Scientist: The target is a DUF2794 domain-containing protein from Rhodospirillales, and the binder is a 94-residue minibinder.

The target sequence is: MTAVYYLNKGKKTSHQITFNKHELGQLLSVYSQRVAKGEWRDYAIDMLGDCAIFSIFRHAHETPLFAVVKSMGHKNRYEEYTVFNGHKKLKRTRNLSEALDVFNNNILHPVSH

The starting binder is: GSLNMTLEDLLQKIKETGKDSVDIPVEVRHKGEIIKATLEVTLDEAESMARDGRFIQYTFDIPGDRVLSIIMWFDDNDNVDLIIKVRPKRYFNQ

Computed backbone of the complex, before any changes:
């Protein structure tokens, strides 16, 4: 049986920090490469006012495997990107391409010692 | 999903209303549910998309303590597209 919902106009939120077209294109390009390899299965985008988050999931409906967070840097002087693996910060940089390079090299391989 | 229109088509559509906005109906099919929603696009928002590469985020509360999130953006060929997600509400209030 099919449920049908009719919604009023959605809420639009004023966001100080968002991903722009170029950034979203970069994020989706990286995501698509990993989906093709079977490594990542879903993503989500959240704009929370003071940050924008691109979340990456290995298993749908679970805690994100990775997150790319855009936020304001020191004293609101510049935008920066932080890459998380779970709760651990892997990289923080002002350049999104540099942040995304985390996924293309051995930085993700844990080095015990 | 694609709206089968360019950003220029969107701007023309707003102009054709004789108002500062247009309402775009969308249908979302999710796990045996059909969700019919309306996306309002103002002239200012469409111009901001064109000028600054910004996109528009819409959120809707739906039954089952869930949120329908729709992001309207455009690609390198200026085709307007939608990113559509249905998520549990509590996981998205961080």

Where do they meet?

Colleague: The site spans the target's N-terminal strands and loops, a helix bearing K21 and L24, and the strand from D42 to M47. Both the structures and the binding outcomes are computed, with no measurements behind them.

Scientist: In the first round, does the binder hold the target more or less avidly after K36R?

Colleague: Apparently neither; predicted binding looks unchanged. Either residue pairs its backbone with target Y5 and L7 and rests against Y6. Arginine adds a hydrogen bond to Y6 without evident benefit. The starting design remains the parent, the best so far, on which the next replacement is made.

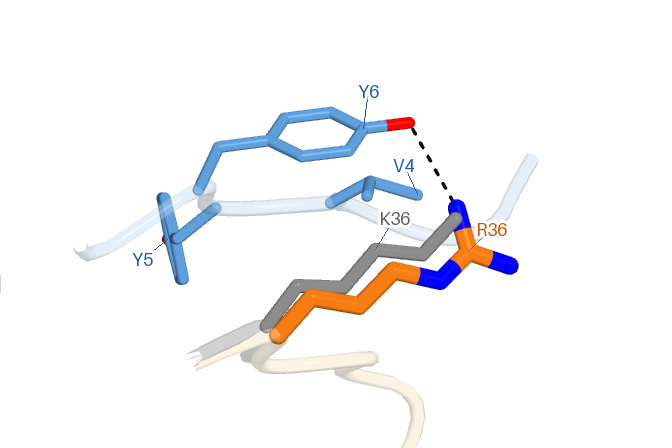
K36R, with the old side chain gray, the new one orange, and target V4, Y5 and Y6 blue. The close-ups each come from a single predicted structure, whose polar contacts are dashed; the description keeps to bonds found in a majority of the models.

Scientist: Does F55W improve or worsen binding?

Colleague: Worsens it, by prediction. The binder's loop phenylalanine nestles among target F19, N20, L24 and M47. Tryptophan may be too bulky there, although this variant cannot be placed reliably. The parent stays.

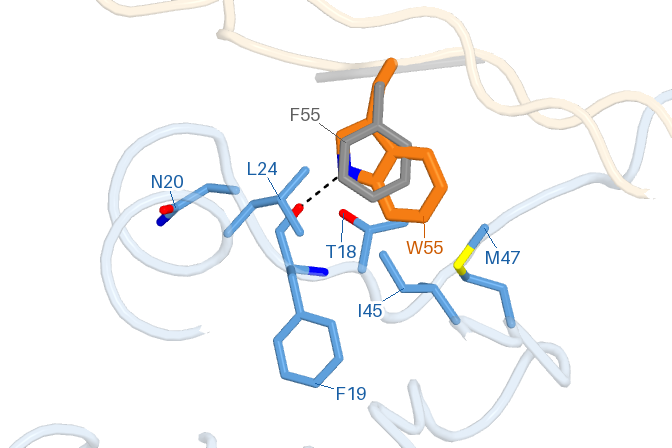
F55W beside target F19, N20, L24 and M47.

Scientist: Would E45K tighten or loosen the grip?

Colleague: It is expected to loosen it. Binder E45, on a helix, forms a salt bridge with target K12. The variant's pose is uncertain, but lysine would presumably turn attraction into repulsion. Glutamate stays.

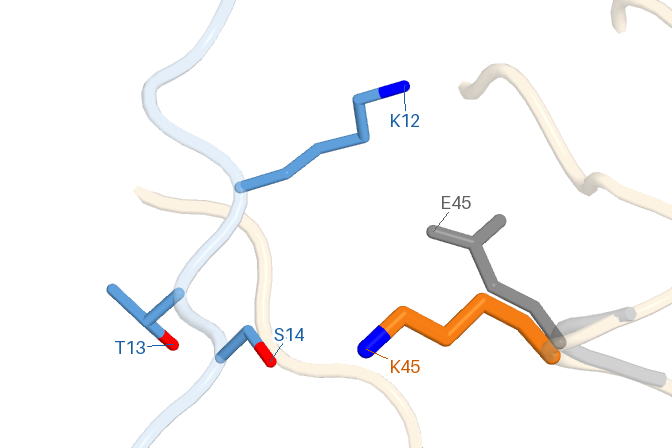
E45K beside target K12, T13 and S14.

Scientist: How would you describe the impact of K31D on binding?

Colleague: Negligible, the predictions suggest. The binder's loop lysine only grazes target H61, and aspartate makes no lasting contact, so charge probably matters little here. The parent is unchanged.

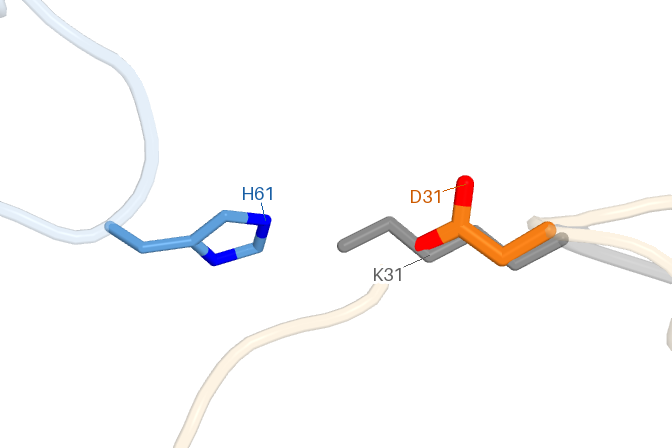
K31D near target H61.

Scientist: How does I35F affect the thermodynamic favourability of binding?

Colleague: Computed favourability goes up. On the binder's second strand, isoleucine touches target L7, while phenylalanine reaches both Y5 and L7, plausibly burying more nonpolar surface. Elsewhere, binder G32 gains a backbone hydrogen bond with target A3, and binder R90 meets target F57, though binder I71 leaves target M47. This becomes the parent.

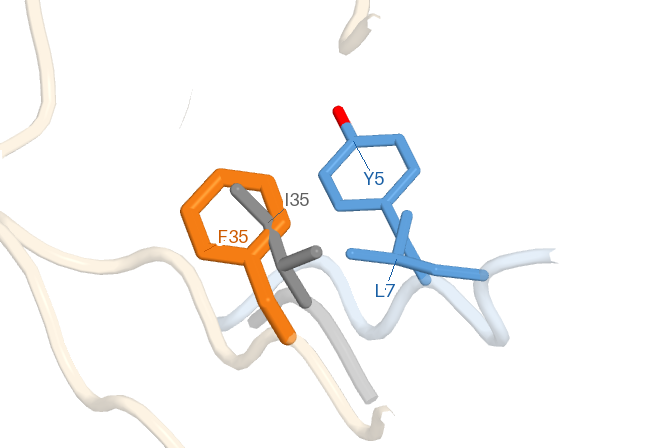
I35F beside target Y5 and L7.

Scientist: Does F35D improve complementarity at the interface?

Colleague: No, predicted binding is far worse. Aspartate still touches target L7 but loses Y5, and binder E33 loses its hydrogen bond to that tyrosine. Stripping water from a carboxylate beside a nonpolar patch is probably costly. Phenylalanine stays.

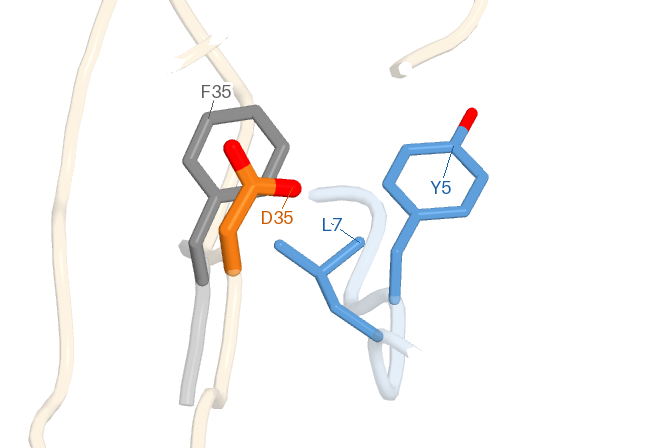
F35D beside target Y5 and L7.

Scientist: After F60D, is binding more or less avid?

Colleague: Less avid, it seems from the modelling. On the binder's third strand, the ring lies across target L7, K9 and G10, whereas aspartate reaches only L7. Losing that cover likely outweighs any attraction to nearby lysines, and the replacement is dropped.

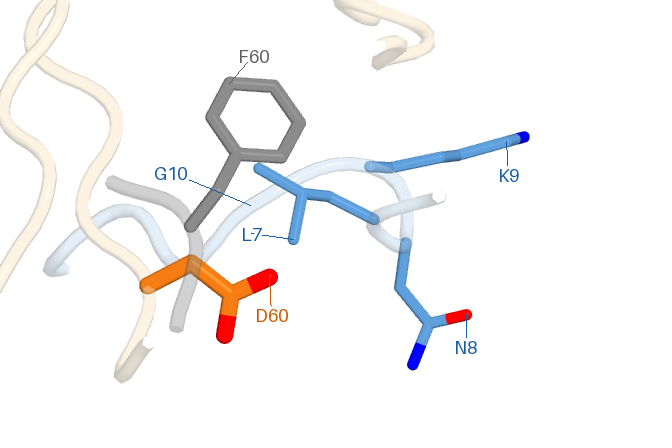
F60D beside target L7, N8, K9 and G10.

Scientist: Can you tell me whether V67E improves or worsens binding?

Colleague: It is predicted to improve it. Valine, on the binder's fourth strand, has no stable target contact, and glutamate sits near target D46, a like charge. Binder E45 gains contacts with target S14 and H15, but others disappear, including binder W73's with target L28. The contacts don't really explain the result. V67E joins I35F in the parent.

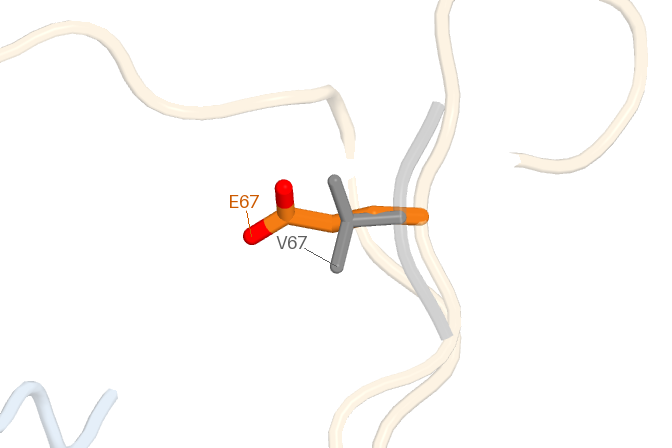
V67E, with no target residue close enough to be drawn.

Scientist: Would F55V tighten or loosen the grip on the target?

Colleague: Tighten it, as modelled. Phenylalanine touches target T18, F19, N20, L24 and M47, and valine keeps only M47. However, binder R54 gains contacts with target S14 and H15, and binder W73 with target G25. Given the tryptophan result, a smaller side chain may let its neighbours settle closer. The parent now carries F55V too.

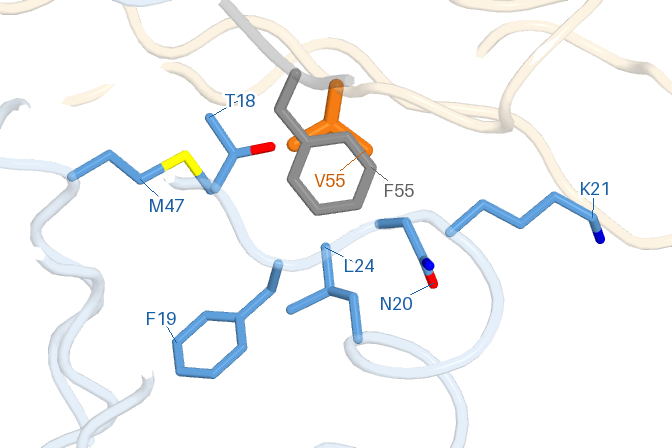
F55V beside target T18, F19, N20, L24 and M47.

Scientist: What impact does R54Y have in the next round?

Colleague: Most likely a negligible one on predicted binding. The binder's loop arginine hydrogen-bonds to the backbone of target S14 and Q16 and leans on H15. Tyrosine keeps only the H15 contact, while binder V55 gains target K21 and L24, perhaps compensating. Arginine stays.

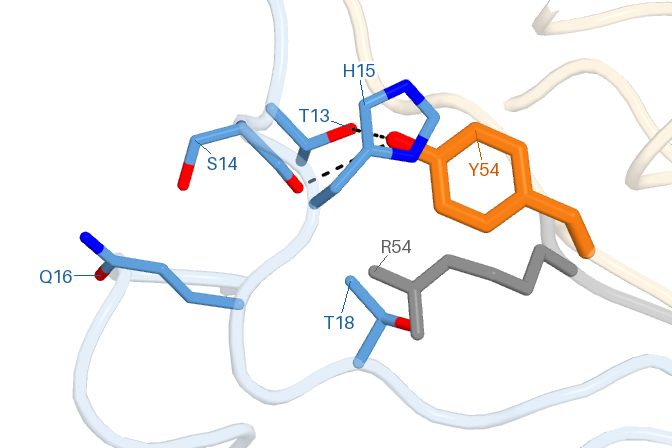
R54Y beside target S14, H15 and Q16.

Scientist: How is the favourability of binding affected by R54M?

Colleague: It is computed to be essentially unaffected. Methionine gives up arginine's hydrogen bonds but lies against target S14 and H15, and binder D44 gains a hydrogen bond to that histidine. The trade seems even, and the parent stands.

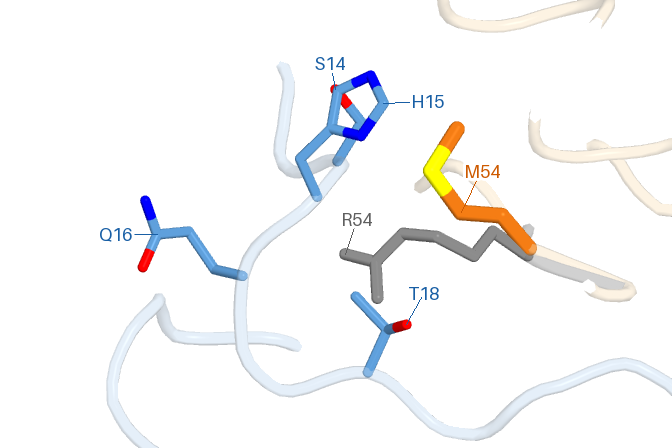
R54M beside target S14, H15 and Q16.

Scientist: Does R54Q improve the fit?

Colleague: No, predicted binding is about the same. Glutamine also loses the bonds to the target backbone and keeps target H15. All four residues share that contact, which suggests arginine's hydrogen bonds are dispensable. The parent is retained.

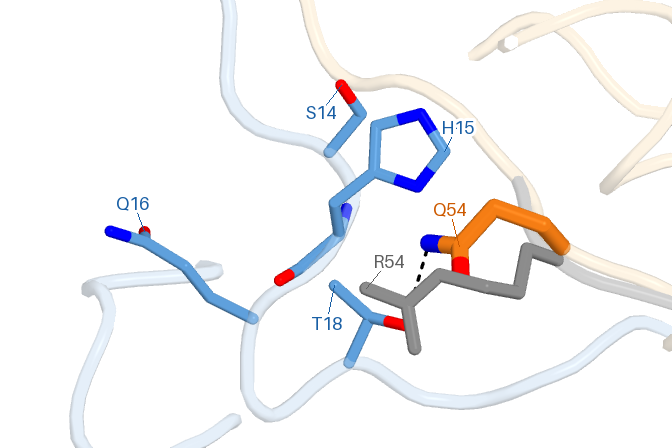
R54Q beside target S14, H15 and Q16.

Scientist: After I56V, does the binder bind more or less avidly?

Colleague: Neither, by prediction. Both side chains, on the binder's third strand, rest against target K12 and S14, so isoleucine's extra carbon appears to add little. The parent keeps isoleucine.

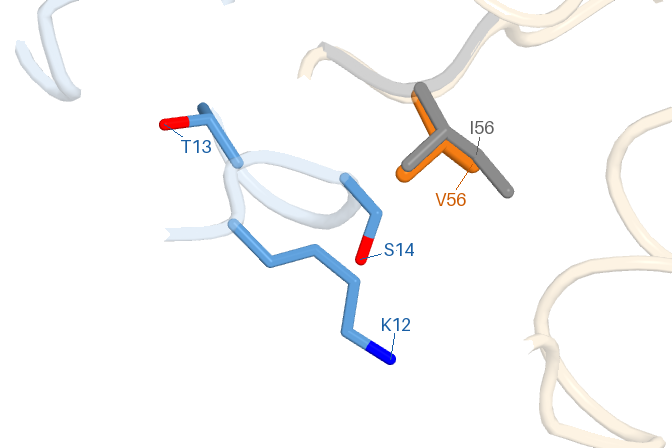
I56V beside target K12, T13 and S14.

Scientist: Does R90T improve or worsen binding?

Colleague: Worsens it, as computed. In the parent, this loop arginine lies against target A44 and D46, forms a salt bridge with D46 and hydrogen-bonds to target S55. Threonine holds none of these, probably because it is short and uncharged. Arginine stays.

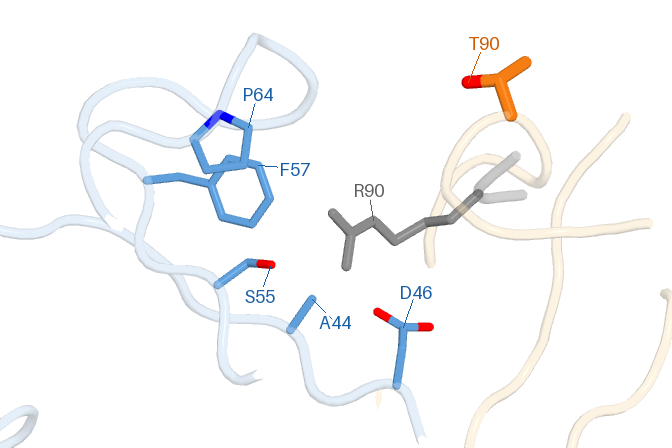
R90T beside target A44, D46 and S55.

Scientist: Would T59L tighten or loosen the hold?

Colleague: Neither is expected. Both residues pair with target K11 through the backbone, which may explain the tolerance. A few contacts elsewhere lapse, including binder F92's with target I53, at no clear cost. The parent is unchanged.

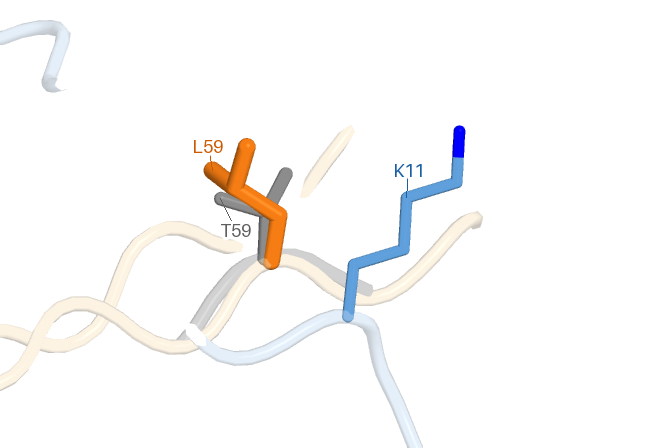
T59L beside target K11.

Scientist: How would you describe the effect of E45D?

Colleague: Negligible, going by predicted binding. The shorter aspartate loses glutamate's contacts with target S14 but keeps the salt bridge to target K12. Together with E45K, this suggests that charge matters more than reach. Glutamate stays.

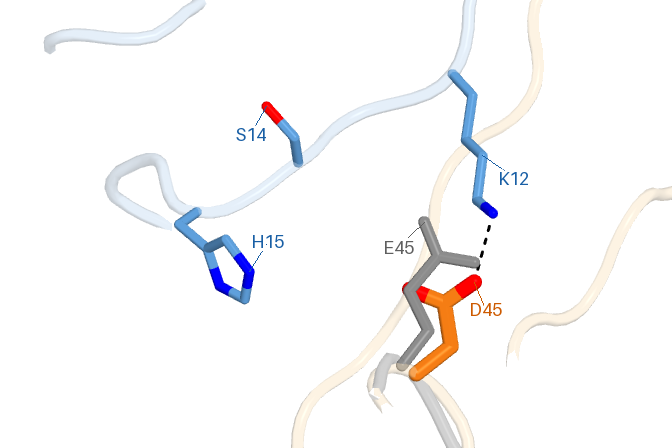
E45D beside target K12, S14 and H15.

Scientist: What does I56Y do to the favourability of binding?

Colleague: It stays about level in the modelling. Tyrosine gives up isoleucine's contacts with target K12 and S14 and merely brushes T13, while binder E45 also loses target S14. The contacts don't explain why this costs so little. The parent stands.

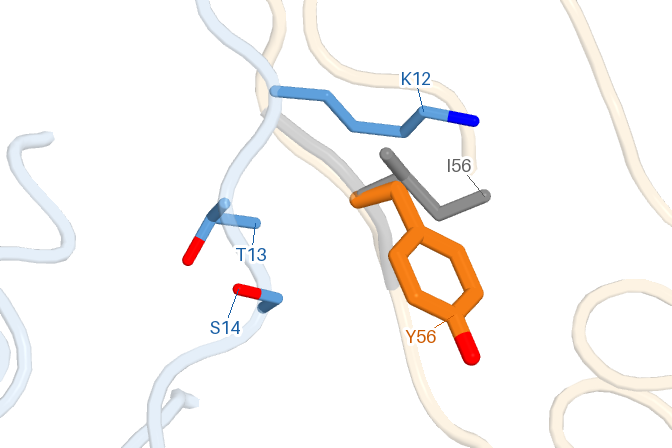
I56Y beside target K12, T13 and S14.

Scientist: Does F35L improve complementarity?

Colleague: No, predicted binding is essentially unchanged. Leucine keeps target Y5 but loses L7, which binder L68 now touches. With the isoleucine and aspartate results, this suggests that a nonpolar side chain reaching Y5 is what counts. Phenylalanine stays.

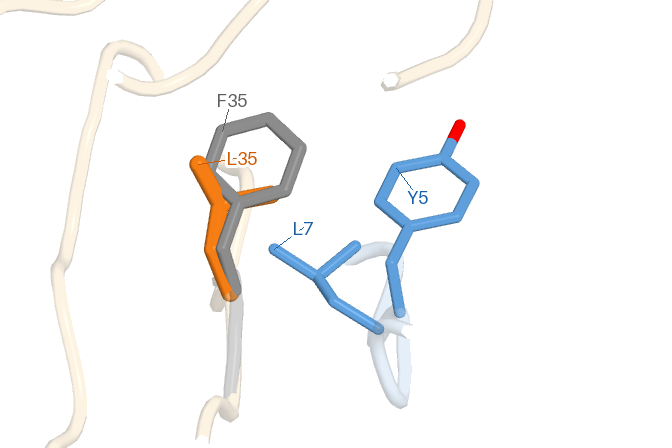
F35L beside target Y5 and L7.

Scientist: Which design ranks best overall?

Colleague: The one carrying I35F/F55V/V67E. It is predicted to bind far better than the start, and its interface is modelled with confidence.

Its sequence is: GSLNMTLEDLLQKIKETGKDSVDIPVEVRHKGEIFKATLEVTLDEAESMARDGRVIQYTFDIPGDRELSIIMWFDDNDNVDLIIKVRPKRYFNQ

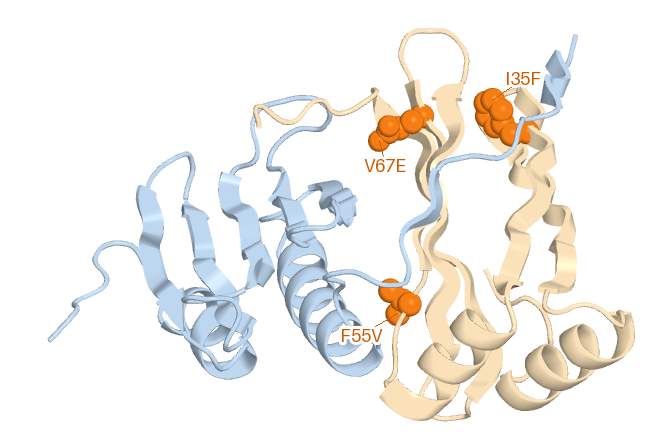
The whole final complex, with the target pale blue, the binder pale orange and the I35F/F55V/V67E side chains as orange spheres.

Scientist: So what does this target want from a binder?

Colleague: The predictions favor binder strands that pair with the target's N-terminal backbone and cover its nonpolar side chains: phenylalanine or leucine at binder position 35 against target Y5, and phenylalanine at 60 over target L7. They favor an acid at binder 45 facing target K12, arginine at 90 facing target D46, and a compact valine at 55 beside target M47. Glutamate at binder 67 is also favored, for unclear reasons. Binder W73 and I83 cover target L24, though no replacement tests them.

Binder positions 31, 36, 54, 56 and 59 tolerate the replacements tried. The predictions argue against aspartate at 35 or 60, tryptophan at 55, lysine at 45 and threonine at 90.